Biochemist: An arginine sits among the glutamines and glutamates on the helical face of this target, a cytosolic protein from Bacillaceae, or possibly one domain of it.

The target sequence is MVNREQHDQGYNDLAQVQMAIESAQHMVGQATVNMDEGQLKAATDALNQAKEQYQKAASHQNGMNAYFFETSSEILGRAEQQLTQAKKKD

The starting minibinder, 69 residues long, is SKKEKILLKQAQESKKLNEEKADMFKKMAIAVGDPNSPDGITLRIMLTLLGSAIKDFEGVITALKKKLS

The two are predicted to dock like this:
Amino acid sequence: MVNREQHDQGYNDLAQVQMAIESAQHMVGQATVNMDEGQLKAATDALNQAKEQYQKAASHQNGMNAYFFETSSEILGRAEQQLTQAKKKD
Amino acid sequence: SKKEKILLKQAQESKKLNEEKADMFKKMAIAVGDPNSPDGITLRIMLTLLGSAIKDFEGVITALKKKLS
Repeated sequence: MVNREQHDQGYNDLAQVQMAIESAQHMVGQATVNMDEGQLKAATDALNQAKEQYQKAASHQNGMNAYFFETSSEILGRAEQQLTQAKKKD
Repeated sequence: SKKEKILLKQAQESKKLNEEKADMFKKMAIAVGDPNSPDGITLRIMLTLLGSAIKDFEGVITALKKKLS
């Protein structure tokens, strides 16, 4: 009933980045299997939005959260690598 | 195709790297002890993210192997 969205600011920031990355990674996976131009474009947009969420959240992190942002950066990089490979002319 | 073989290899490596990272964070979660502490919550979020990525790469690997068979 109360403001559950304001329950934990730190948790909300990580969860939002997590959700954006999960969505982008899933869309990249589907696009790289299907090789559909529309799906590749949508995956690119989702990846860019996840990078923006990452950058906004990462500016004030330390401790265990640093591992989260390191891992998130690695996942985003591998998603971008896969997307770039899928866009190459065969 | 050559592109599909490269994508398959990348997905296999990505899955492996995510599994290794997940194993490391599972050990950290044991050491932290309290899953409801701030560090415990962060570790659960990281493990959920890695688990989702591993699952997505398994799907990609399966689909690409079928295309290449």

Structural biologist: That arginine is the target's R78, and it faces the first of two binder helices that meet the target. All structures and outcomes here are computed, with no binding measurements behind them. Each variant is compared with its parent, the best design so far.

Biochemist: Does L17→R/N18→R raise, lower or preserve binding?

Structural biologist: It lowers predicted binding. In helix 1, L17 rests against target R78 and N18 hydrogen-bonds to it. The new R18 touches target I75, while R17 pairs with target E74 but puts positive charge near R78. Repulsion may contribute, as may binder K21 losing its salt bridge to target E70.

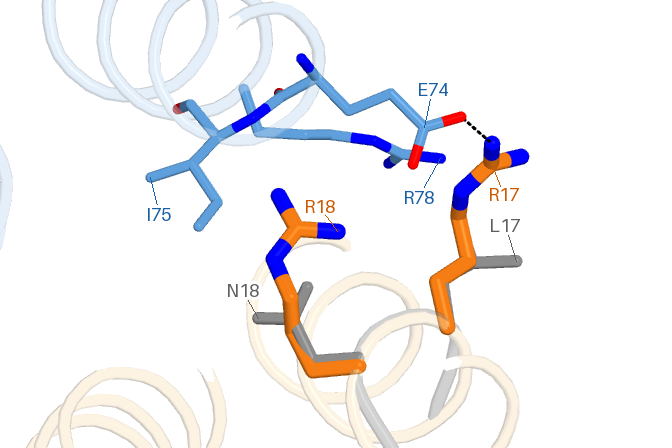
L17→R/N18→R, with old side chains gray, new ones orange, and target E74, I75 and R78 blue. These views use one predicted model apiece and draw its polar contacts as dashes; only those that persist from model to model count as bonds in the text.

Biochemist: Is A53→K an improvement on the parent?

Structural biologist: No, a predicted step backward. This helix 2 alanine only grazes target Q25. Lysine reaches target Q25 and I75, but binder L17, K21 and F25 lose contacts, suggesting that its bulk disturbs helix 1.

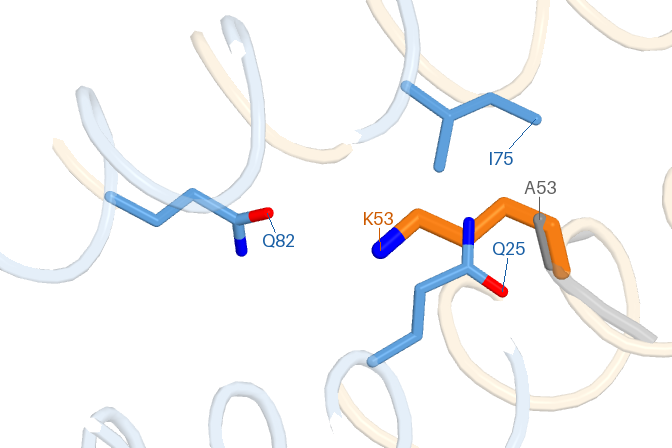
A53→K with target Q25, I75 and Q82.

Biochemist: Is K3→W/T48→N likely to harm binding?

Structural biologist: Yes, it is expected to. Tryptophan keeps target M35 and reaches K89, but gives up lysine's hydrogen bonds to the target backbone at A86 and K88. That is the likelier cause, since binder position 48 stays marginal either way.

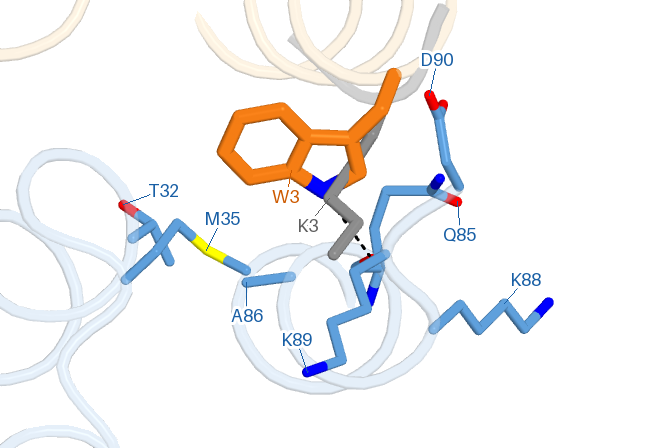
K3→W with target M35, A86, K88 and K89.

Biochemist: How does F57→E affect recognition of the target?

Structural biologist: Predicted recognition improves, making this the parent. In helix 2, phenylalanine lies against target Q25 and Q82, whereas glutamate just brushes Q25. Hydrogen bonds appear from the binder's L7 backbone to target Q82 and from binder S14 to target R78. Removing the ring may let helix 1 settle against this polar patch.

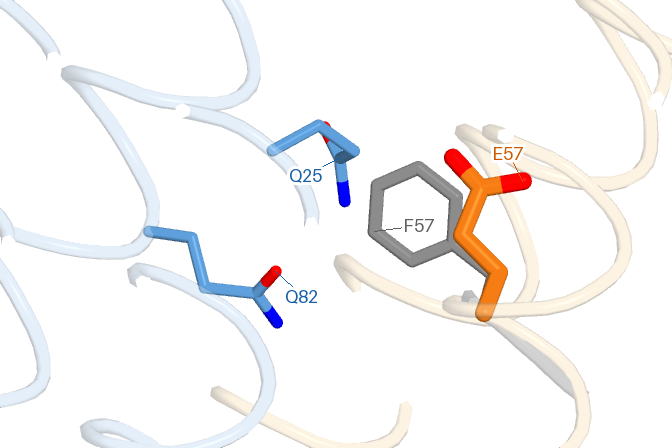
F57→E with target Q25 and Q82.

Biochemist: Does E4→L strengthen, weaken or preserve binding?

Structural biologist: It preserves computed binding, and the parent stays. Either side chain, early in helix 1, hardly reaches target M35.

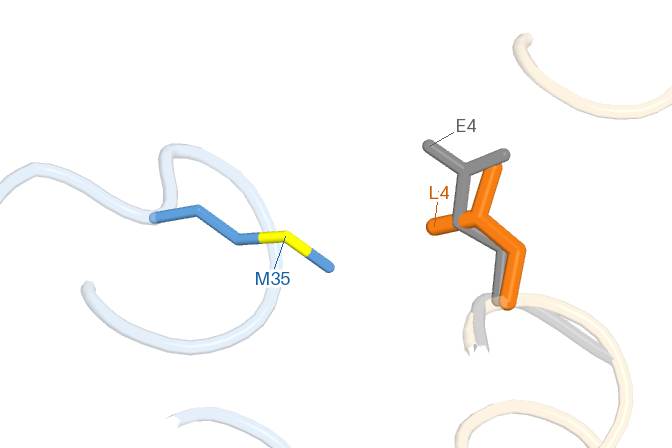
E4→L with target M35.

Biochemist: Does L17→G/K21→R improve on the parent?

Structural biologist: No, it is predicted to be worse. Arginine retains lysine's salt bridges to target E70 and E74. Glycine, however, nearly abandons target R78, which also loses its bond to binder S14. Glycine may loosen the helix too, though neither substitution is tested alone.

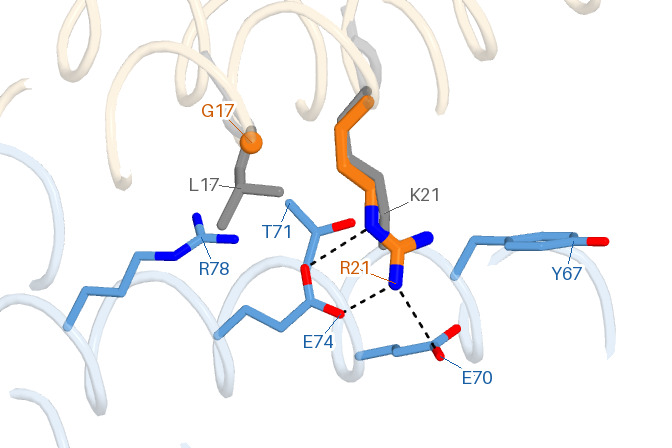
L17→G/K21→R with target E70, E74 and R78.

Biochemist: Would I6→K/E20→K hurt binding?

Structural biologist: No, the prediction is neutral, so neither is kept. Lysine at position 6 leans on target Q85 as isoleucine does, and position 20 makes no lasting contact. Binder Q10 gains a hydrogen bond to target Q82 without evident benefit.

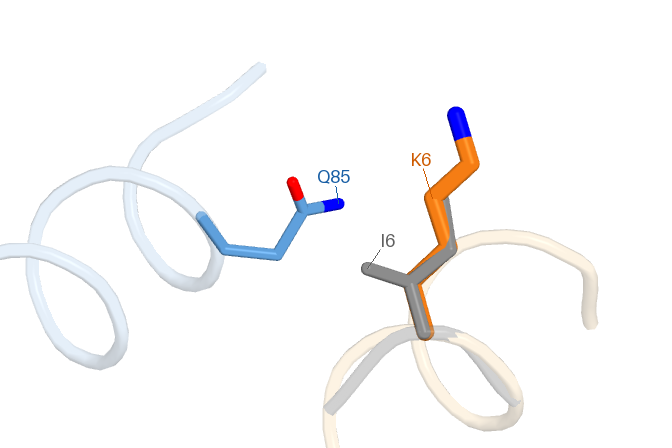
I6→K with target Q85.

Biochemist: What does S37→T/L49→V do to recognition?

Structural biologist: Modelled recognition looks essentially the same, and the parent stands. Loop position 37 stays off the target. In helix 2, valine trades leucine's contacts with target I21 and I75 for Q18, so a smaller hydrophobic residue seems tolerable.

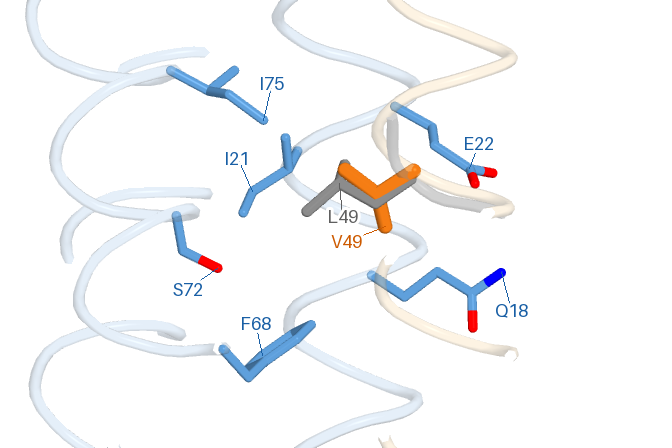
L49→V with target Q18, I21 and I75.

Biochemist: Does binding rise, fall or hold with L49→Y/V60→I?

Structural biologist: Predicted binding falls sharply. Tyrosine keeps target I21 and I75, adds Q18, E22 and F68, and hydrogen-bonds to S72. Yet binder L7, F25 and T42 lose contacts, and position 60 loses target V33. The large ring may wedge the surfaces apart, although isoleucine could share the blame.

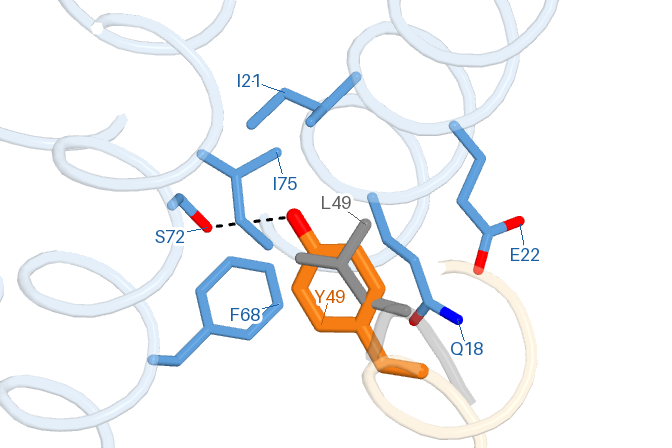
L49→Y with target I21, F68, S72 and I75.

Biochemist: Is K21→T/L49→Q better than the parent?

Structural biologist: No, it is predicted to be far worse. No reliable bound arrangement emerges, so the new contacts are unknown. Threonine cannot form lysine's salt bridges to target E70 and E74, and polar glutamine presumably suits target I21 and I75 poorly.

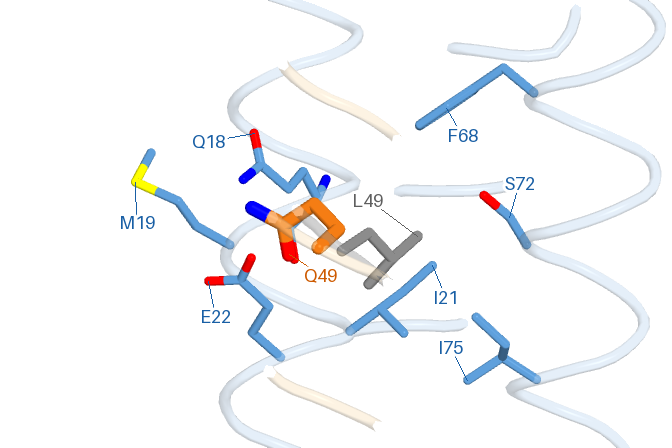
L49→Q, superimposed on the parent's pose, with target I21, F68 and I75.

Biochemist: Is P38→E likely to be harmful?

Structural biologist: No, it is computed to be neutral and is not carried forward. Proline, at the start of helix 2, only skims target Y11, and glutamate finds no steady partner.

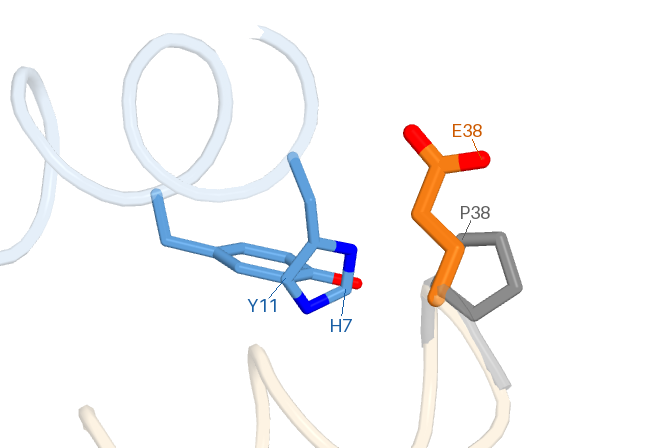
P38→E with target H7 and Y11.

Biochemist: How does recognition respond to S14→Q/D56→S?

Structural biologist: It suffers in the prediction. Binder D56 lies against target H26 and hydrogen-bonds to its side chain and backbone, while serine bonds to the target's Q25 backbone instead. Position 14 still bonds to target R78, now through that residue's backbone. Losing H26 is a plausible cause, but is not isolated.

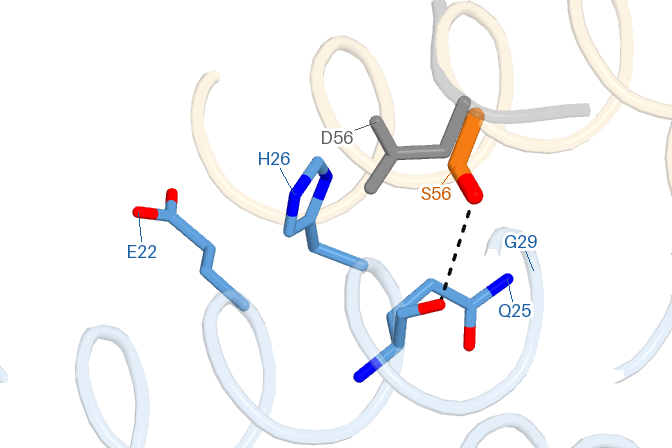
D56→S with target Q25 and H26.

Biochemist: Does K3→H/V60→I raise, lower or preserve affinity?

Structural biologist: It lowers expected affinity. Histidine bonds to target Q85 but loses M35 and the backbone bonds at A86 and K88. Position 60 keeps target G29 and V33, which points tentatively to the missing lysine.

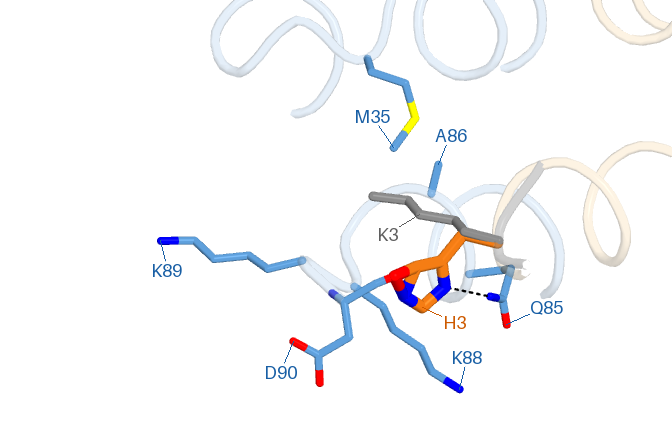
K3→H with target M35, Q85, A86 and K88.

Biochemist: Is T42→F/S52→N an advance on the parent?

Structural biologist: No, a predicted setback. In helix 2, phenylalanine exchanges threonine's contacts with target L14 and M64 for N65, and binder D39 and L43 also lose M64. The ring may be too bulky, outweighing asparagine's new hydrogen bond to target E22.

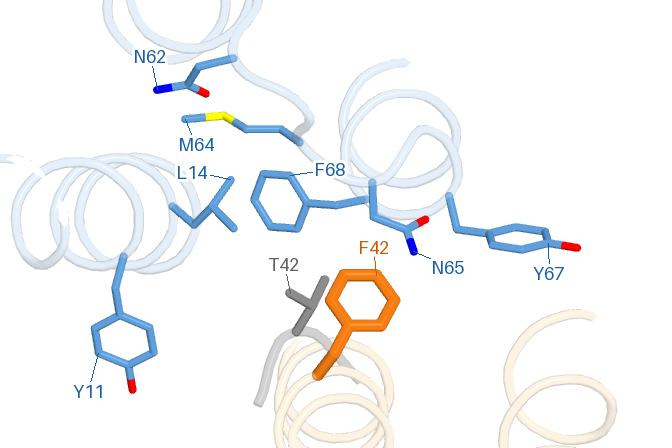
T42→F with target L14, M64 and N65.

Biochemist: Would Q10→M/T42→I harm binding?

Structural biologist: No, it is predicted to help, and it becomes the parent. Isoleucine, branched like threonine but nonpolar, keeps target L14 and M64 and adds Y11 and N65. Methionine extends glutamine's contact with target Q85 to Q81 and Q82, though the binder's L7 backbone bond disappears. Better packing at either position could explain the gain.

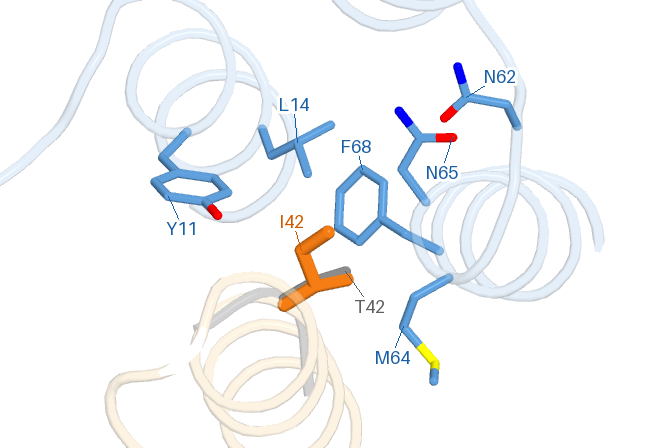
T42→I with target Y11, L14, M64 and N65.

Biochemist: What is the effect of F25→L/A53→S on recognition?

Structural biologist: Computed recognition is about the same, so the parent remains. Leucine loses phenylalanine's contacts with target Y67 and T71, while binder S53 and E57 gain hydrogen bonds to target Q25. These effects may cancel, or each may matter little.

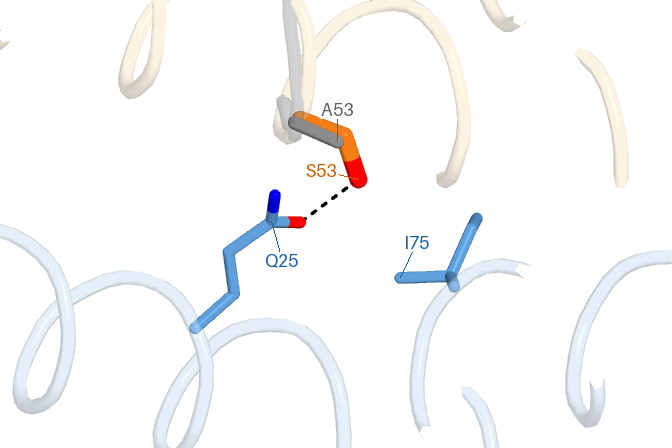
A53→S with target Q25 and I75.

Biochemist: Does M10→N/F25→H raise, lower or preserve binding?

Structural biologist: It raises predicted binding, and both substitutions are kept. Asparagine replaces methionine's broad packing with a focused contact and hydrogen bond to target Q82, and the binder's L7 backbone bond to Q82 returns. Histidine largely withdraws from target Y67 and T71. The Q82 bonds may explain the gain, but histidine's share is unknown.

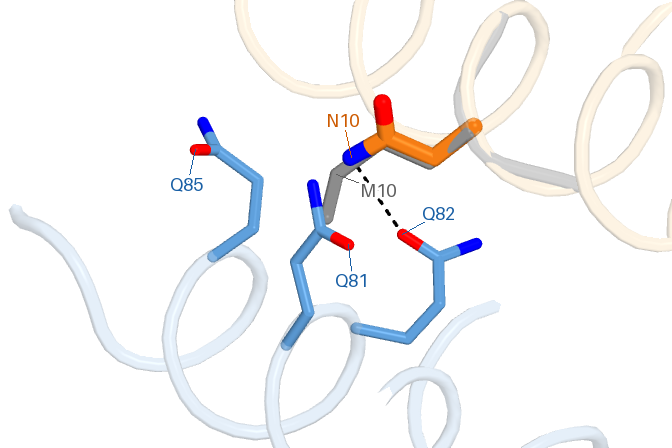
M10→N with target Q81, Q82 and Q85.

Biochemist: Which design is best overall?

Structural biologist: The one carrying Q10→N/F25→H/T42→I/F57→E. It is predicted to be far better than the start, with a confidently modelled interface.

Its sequence is SKKEKILLKNAQESKKLNEEKADMHKKMAIAVGDPNSPDGIILRIMLTLLGSAIKDEEGVITALKKKLS

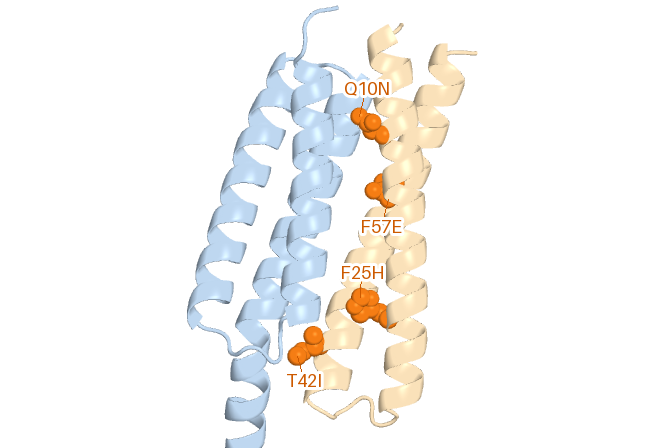
The final complex, with the target pale blue, the binder pale orange and the substituted side chains as orange spheres.

Biochemist: What does this target want from a binder?

Structural biologist: Along helix 1, the predictions favor well-placed polar groups: K3 reaching the target backbone at A86 and K88, N10 bonding to target Q82, and a positive residue at 21 facing target E70 and E74. Around target R78, they favor hydrogen bonds from binder S14 and N18, with packing from L17.

Along helix 2, they favor medium-sized aliphatic residues, with I42 against target Y11 and L14, and L49 against target I21 and I75. They also favor D56 beside target H26, and glutamate over phenylalanine at 57. Binder positions 4, 6, 20, 37 and 38 tolerate the substitutions tried.

They disfavor lysine at 53. With less certainty, because these substitutions come paired, they also disfavor aromatic rings at 3, 42 and 49, glutamine at 49, and arginine or glycine at 17. Extra contacts at one position seem a poor trade when they dislodge others along the helices.